Designing a minibinder against a Microdochium Ecp2 domain protein

Target sequence: MQFFSILALAGSAAAAATAATHSPNPATDFSSGTVGVLSKFDDELFTMSRMQVMAVSAARVADDGSFTTCLPVYGGANATDCNIVIDNIAANTNDIGVAPGFCLNWWSGTCAARVCARGDDFVTLTDPYYEKASVIAGRLRGDPLKFCIPAQESAVVSDCQDYAGDCGVYRYYLQVRR

Starting binder sequence: MKKLPNPFILRVDKSYTADEIYDKLIEELKKQAKENGDPDSASVAFDIVVGDKKYTFYFRLDNDELYQYFPKEKPK

Predicted starting complex, target first:
Amino acid sequence: MQFFSILALAGSAAAAATAATHSPNPATDFSSGTVGVLSKFDDELFTMSRMQVMAVSAARVADDGSFTTCLPVYGGANATDCNIVIDNIAANTNDIGVAPGFCLNWWSGTCAARVCARGDDFVTLTDPYYEKASVIAGRLRGDPLKFCIPAQESAVVSDCQDYAGDCGVYRYYLQVRR
Amino acid sequence: MKKLPNPFILRVDKSYTADEIYDKLIEELKKQAKENGDPDSASVAFDIVVGDKKYTFYFRLDNDELYQYFPKEKPK
């Protein structure tokens, strides 16, 4: 019973949120041809980043037109772990394709990253999201690692600037977080 | 993996949401795992059809985790 008390106090904040999988992690197993761990599309943090930008926060705009928002939620990943994750993404020699309605996930230590493709209306999204792994890695290594991660925040990157309140054409978002 | 996985074709239209597509994928992989007698080793060439375009993704269920991968050989 003492272990429940300790886990309830300490584990609810750190261990459960940062628990690494014990199964193969695509960040560490390039020989199998694995691209990433698949999960269902989830836009909760993307929606929060849009609401934050609409409220008063400015998104950071990169030269390639991608937009980055830092969020306090899921902050605390360290830069060393995030660089390991991003290096593993960049090691993919093929374009990374994400089916609409899915995310691909990578993680190492305290840091997780994902690439998600919009899938809430397949009739208006005729193609999956495809991008060079080097471009995805470059976007994550830019403003997210430069400004968000050092500030103990997570980052969302997308092709949507939300100042006008109309992002109906976004195709993807990237995330780096704890 | 000696050969490419069996295809599963899903035609996407207004009758499918992203949640339904994800659930169809999981259902198909679990079905194949049961049919193979090995719940740790099911794969599918998941064909998403949008209008006249077909997109093929290779998914694998391994130890209750779902992966995307590139097979070493193409279908056919």
């Amino acid at each position: 019973m003492q272990f429940f008390s300790i886990l309830a106090l300490a584990g609810s904040a750190a261990a459960a949120a940062t628990a690494a999988t014990h199964s193969p992690n695509p960040a560490t197993d390039f020989s199998s041809g694995t691209v990433g761990v698949l999960s269902k599309f989830d836009d909760e943090l993307f929606t929060m980043s849009r609401m934050q930008v609409m409220a008063v926060s400015a998104a950071r705009v990169a030269d390639d037109g991608s937009f980055t928002t830092c969020l306090p939620v899921y902050g605390g990943a360290n830069a060393t772990d995030c660089n390991i994750v991003i290096d593993n993404i960049a090691a993919n020699t093929n374009d990374i394709g994400v089916a609409p309605g899915f995310c691909l996930n990578w993680w190492s230590g305290t840091c997780a990253a994902r690439v998600c493709a919009r899938g809430d209306d397949f009739v208006t999204l005729t193609d999956p999201y495809y991008e060079k792994a080097s471009v995805i890695a470059g976007r994550l290594r830019g403003d997210p690692l430069k400004f968000c991660i050092p500030a103990q925040e997570s980052a969302v990157v997308s092709d949507c600037q939300d100042y006008a309140g109309d992002c109906g054409v976004y195709r993807y978002y990237l995330q780096v977080r704890r | 993996m000696k050969k490419l996985p069996n295809p599963f074709i899903l035609r996407v239209d207004k009758s499918y949401t992203a949640d339904e597509i994800y659930d169809k994928l999981i259902e198909e992989l679990k079905k194949q795992a049961k049919e193979n007698g090995d719940p740790d080793s099911a794969s599918v060439a998941f064909d998403i059809v949008v209008g006249d375009k077909k997109y093929t993704f290779y998914f694998r269920l391994d130890n209750d985790e779902l992966y995307q991968y590139f097979p070493k050989e193409k279908p056919k």

The target is an Ecp2 effector protein domain-containing protein from Microdochium, and the sequence may be one domain of it. The 76-residue binder meets it at a site of strands and loops. The binder's third strand pairs with the target backbone from Gly33 to Leu38. Its first two strands cover target Gly97 to Ala99 and Thr126 to Tyr130, while its first helix rests on target Ser39, Lys40 and Phe102.

All structures and binding outcomes here are computed, and none has been measured.

Candidate 1. Modelling tyrosine in place of binder Phe57 ranks the candidate far below the best design so far, the starting binder. In the second strand, Phe57 lies against target Gly97, Val98, Ala99, Pro128 and Tyr130. With tyrosine, no reliable bound arrangement emerges. The added hydroxyl may lack room or a partner in this largely nonpolar patch.

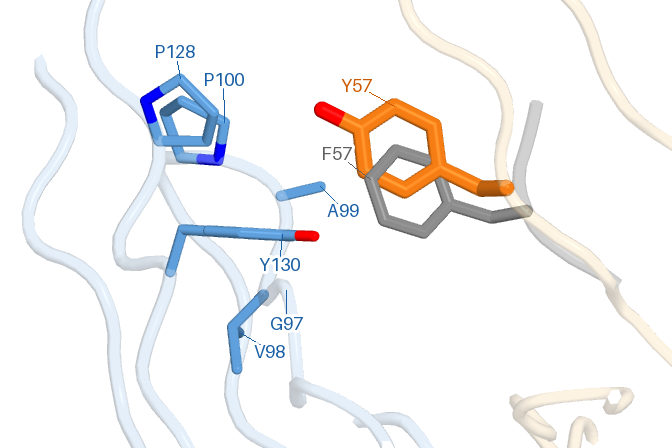
Tyrosine in place of binder Phe57 near target Gly97, Ala99 and Pro128, with the old side chain gray, the new one orange and target residues blue. Only one of the repeated predictions is pictured each time, with dashes for its possible hydrogen bonds; a bond that most other predictions lack is treated as absent in the text.

Candidate 2. Introducing leucine in place of binder Gln68 sharply lowers predicted affinity. This third-strand glutamine pairs its backbone with target Val35 and Gly36, hydrogen bonds to the backbone of Gly97 and touches Leu104. The leucine version cannot be placed on the target with confidence. Leucine has no side-chain amide, so losing the bond to Gly97 is a plausible cause.

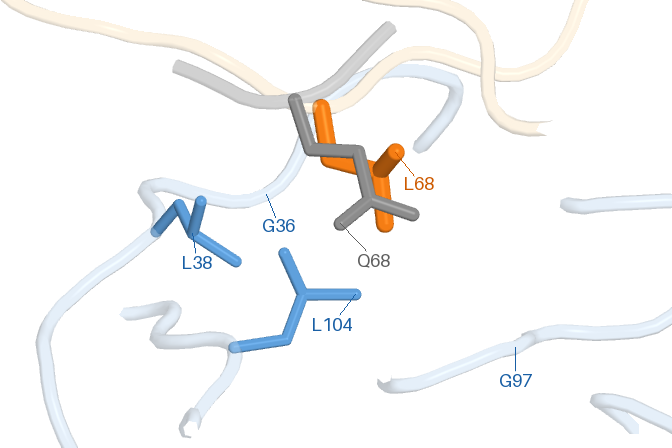
Leucine in place of binder Gln68, near target Gly36, Gly97 and Leu104.

Candidate 3. With isoleucine in place of Tyr55, the binder is expected to lose affinity. This second-strand tyrosine hydrogen bonds to target Asp127 and rests on Pro128. Isoleucine keeps only the proline contact. The binder shifts, bringing its Tyr22 onto target Leu38 and taking its Leu25 off target Phe102. A branched side chain probably substitutes poorly for a flat ring with a polar tip.

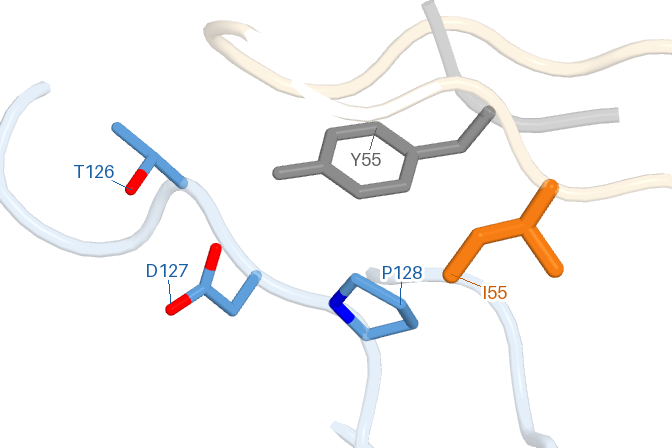
Isoleucine in place of binder Tyr55, near target Asp127 and Pro128.

Candidate 4. Lysine in place of binder Tyr69 brings a large drop in computed affinity. Tyr69, in the third strand, only grazes target Gly33, Thr34 and Val35, and lysine makes no lasting contact. As the binder moves, its Phe70 gains packing, but its Gln68 loses backbone pairing with target Val35 and its helix loses contacts with target Ser39 and Phe102. Tyrosine may help hold the strand in position.

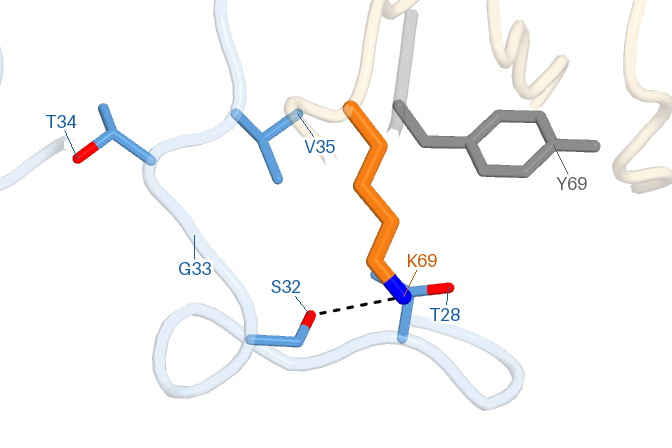
Lysine in place of binder Tyr69, near target Gly33, Thr34 and Val35.

Candidate 5. With methionine in place of binder Phe57, predicted binding is much weaker than for the best design so far. The ring's contacts around target Ala99 and Pro128 give way to an uncertain placement of the whole binder. Methionine is nonpolar but flexible, which suggests that this patch needs phenylalanine's flat shape as well as its oily character.

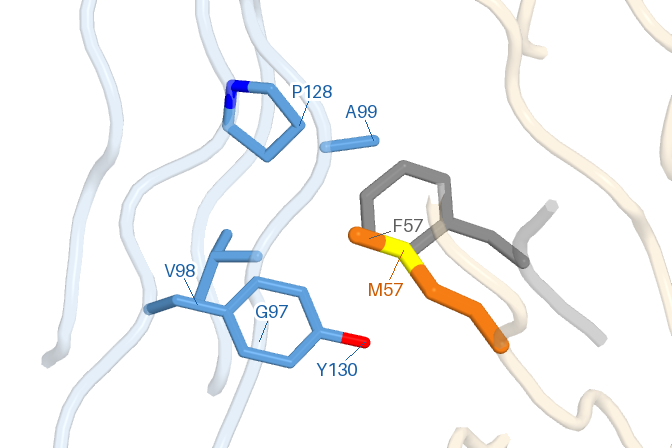
Methionine in place of binder Phe57, near target Val98, Ala99 and Pro128.

Candidate 6. Valine in place of binder Tyr22 puts the candidate below the best design so far in the modelling. From the helix, tyrosine reaches target Ser39, Lys40 and Phe102, whereas valine reaches only Phe102. The binder repositions, adding some third-strand packing but losing backbone bonds to target Gly33 and Val35. Valine appears too short to span this surface.

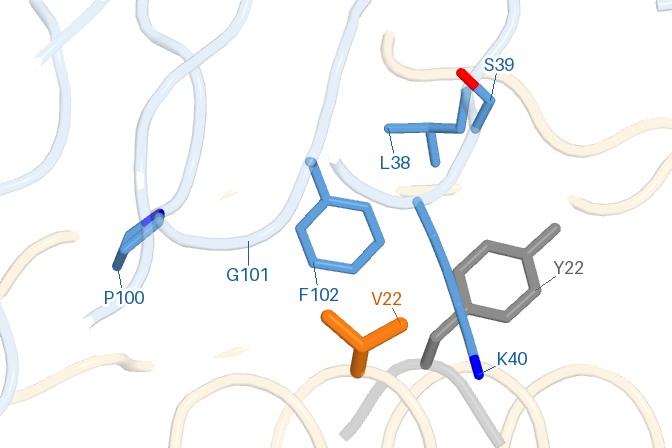
Valine in place of binder Tyr22, near target Ser39, Lys40 and Phe102.

Candidate 7. Introducing tyrosine in place of binder Thr17 lowers predicted affinity. In the loop before the helix, threonine just brushes target Phe122, while tyrosine packs against it. Binder Lys14 also gains a backbone bond to target Leu125. However, the binder shifts and loses its backbone bonds to target Gly33 and Val35, a cost that may outweigh the local gains.

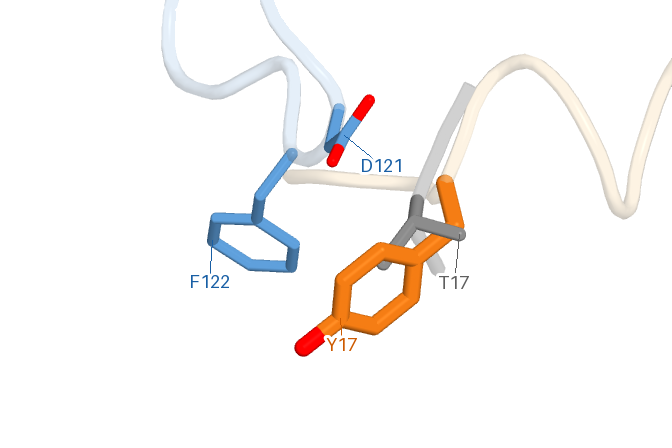
Tyrosine in place of binder Thr17, near target Asp121 and Phe122, with the old binder overlaid on the new pose.

Candidate 8. With aspartate in place of Tyr55, the binder is expected to suffer a large loss in affinity. Tyrosine contacts target Asp127 and Pro128, but the aspartate version finds no dependable binding position. Removing the ring and putting a negative charge near the target's own aspartate probably both hurt.

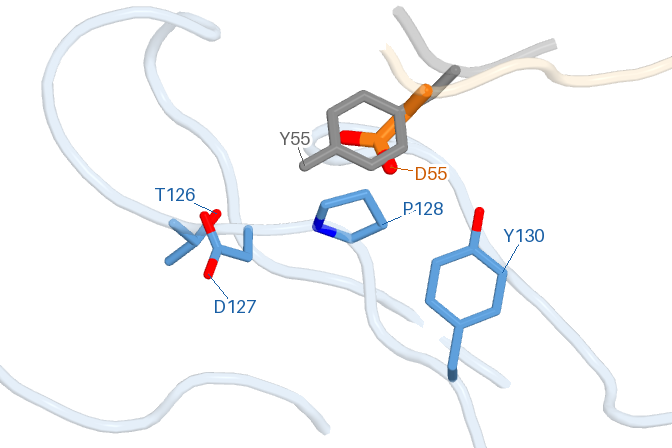
Aspartate in place of binder Tyr55, near target Asp127 and Pro128.

Candidate 9. Isoleucine in place of binder Val12 reduces computed affinity. Neither side chain at this loop position touches the target consistently. The binder nevertheless moves, and its Leu25 leaves target Phe102. The contacts do not explain how one extra carbon causes this.

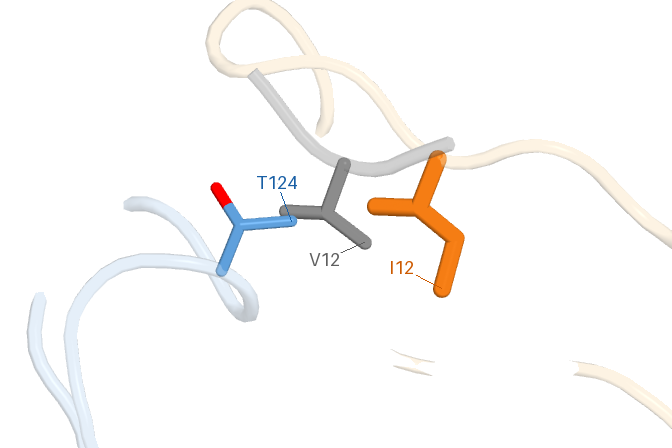
Isoleucine in place of binder Val12, near target Thr124, with the old binder overlaid on the new pose.

Candidate 10. With methionine in place of binder Ile48, predicted binding is weaker than for the best design so far. This first-strand isoleucine sits on target Ala99, while methionine reaches Pro100 and Pro128 instead. In the shifted complex, binder Phe70 gains target Ile96 and binder Tyr22 loses target Ser39. The compact, branched isoleucine may seat the strand better.

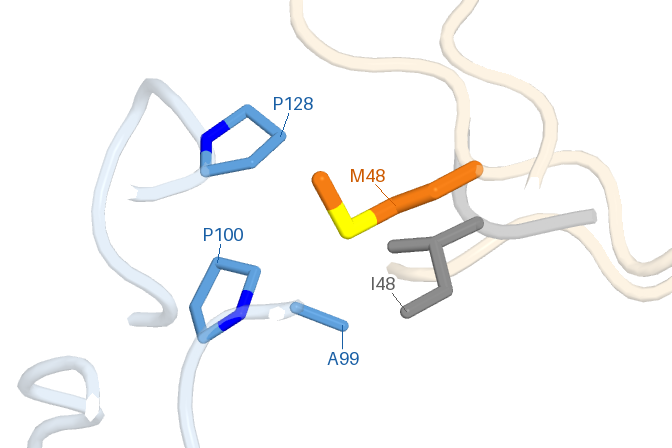
Methionine in place of binder Ile48, near target Ala99, Pro100 and Pro128.

Candidate 11. Modelling tryptophan in place of binder Tyr22 ranks the candidate above the best design so far. Tryptophan keeps tyrosine's contacts with target Ser39, Lys40 and Phe102 and adds Leu38. Binder Phe59 also comes to touch target Phe102. Taken with the valine result, this suggests that a broad ring helps fill the space between helix and target. Trp22 is carried forward.

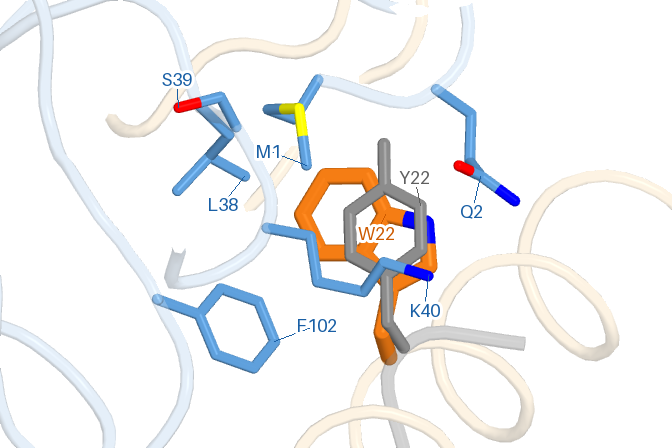
Tryptophan in place of binder Tyr22, near target Leu38, Ser39, Lys40 and Phe102.

Candidate 12. Introducing tryptophan in place of binder Tyr55 lowers predicted affinity relative to the Trp22 design. There, Tyr55 lies against target Pro128 and Tyr130, and tryptophan retains only Pro128. Binder Ser15 gains target Phe122, but binder Phe59 and Gln68 lose target Phe102 and Leu38, respectively. The larger ring seems to fit less well here.

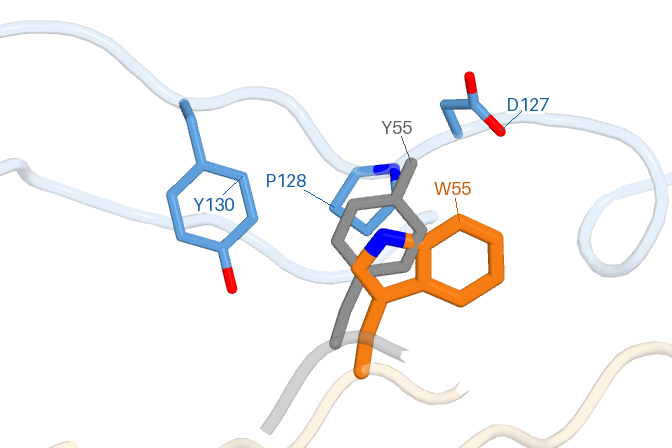
Tryptophan in place of binder Tyr55, near target Pro128 and Tyr130.

Candidate 13. With alanine in place of Pro71, the binder is expected to gain affinity over the best design so far. This third-strand proline has no persistent target contact, whereas alanine nestles against target Gly97. The binder resettles: its Phe46 meets target Ala99, its Val50 meets target Asp127, and its Glu73 forms a hydrogen bond involving backbone with target Tyr130. Binder Leu25 and Phe59 lose target Phe102, and binder Phe57 loses target Tyr130. Removing proline's backbone constraint plausibly lets the strand end lie closer. Ala71 is carried forward with Trp22.

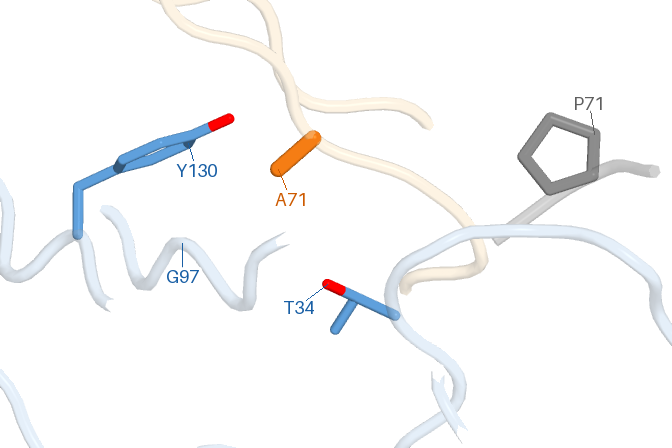
Alanine in place of binder Pro71, near target Gly97 and Tyr130, with the old binder overlaid on the new pose.

Candidate 14. Tryptophan in place of binder Tyr55, now alongside Trp22 and Ala71, greatly reduces computed affinity. Both rings touch target Pro128 and Tyr130, so the differences lie elsewhere. Binder Ser15 and Val50 gain target Phe122 and Thr126, but binder Phe46 leaves target Ala99, and binder Glu73 loses its bond and packing with target Tyr130. The extra bulk may disturb the surrounding fit.

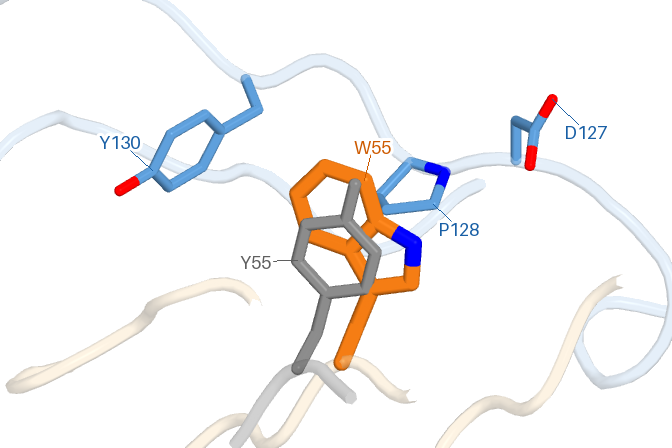
Tryptophan in place of binder Tyr55, beside target Asp127, Pro128 and Tyr130.

Candidate 15. With tyrosine in place of binder Phe57, also alongside Trp22 and Ala71, predicted binding is far weaker than for the best design so far. Tyrosine keeps target Gly97, Val98 and Ala99 but gives up Pro128. The binder shifts, and its Phe46 and Ile48 lose target Ala99 and Pro100, respectively. Again, the hydroxyl seems hard to accommodate.

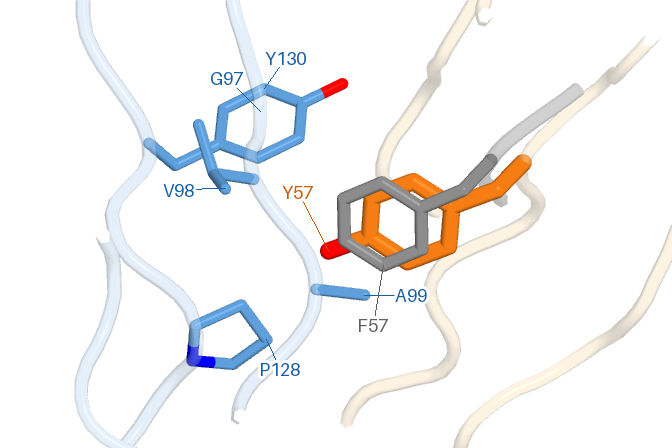
Tyrosine in place of binder Phe57, beside target Gly97, Val98, Ala99 and Pro128.

The best design overall is candidate 13, with tryptophan in place of Tyr22 and alanine in place of Pro71. It is predicted to bind far better than the starting binder, and its interface is modelled with confidence.

Final binder sequence: MKKLPNPFILRVDKSYTADEIWDKLIEELKKQAKENGDPDSASVAFDIVVGDKKYTFYFRLDNDELYQYFAKEKPK

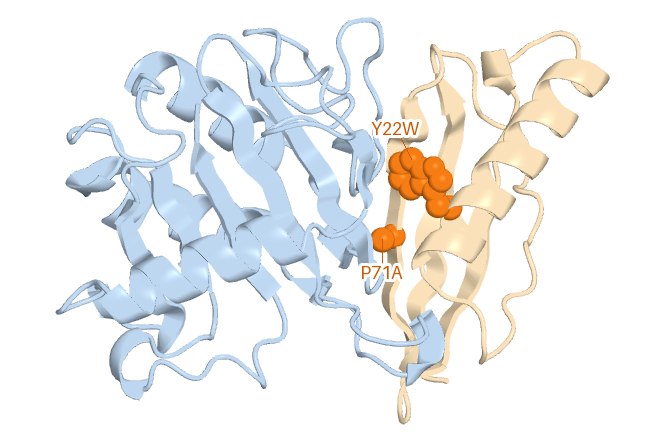
The whole final complex, with the target pale blue, the binder pale orange and the side chains that differ from the start as orange spheres.

For this target, the predictions favor a paired strand flanked by well-fitted aromatic rings. Binder Leu66 and Gln68 pair with the backbone of target Leu38 and Gly36, and position 68 favors glutamine, whose amide can reach target Gly97. Further along, position 69 prefers tyrosine to lysine, and position 71 prefers a small alanine to proline.

On the binder's helix, position 22 favors a large aromatic spanning target Leu38 to Lys40 and Phe102, while Asp19 keeps an untested salt bridge to target Lys40. In the binder's sheet, position 57 favors phenylalanine against target Gly97 to Ala99 and Pro128, position 55 favors tyrosine against target Pro128 and Tyr130, and position 48 favors compact isoleucine.

The predictions argue against a hydroxyl or flexible chain at binder position 57, an acidic, branched or larger side chain at 55, leucine at 68, a short side chain at 22, and added bulk at 12 or 17. New contacts appear to help only when the rest of the interface still fits.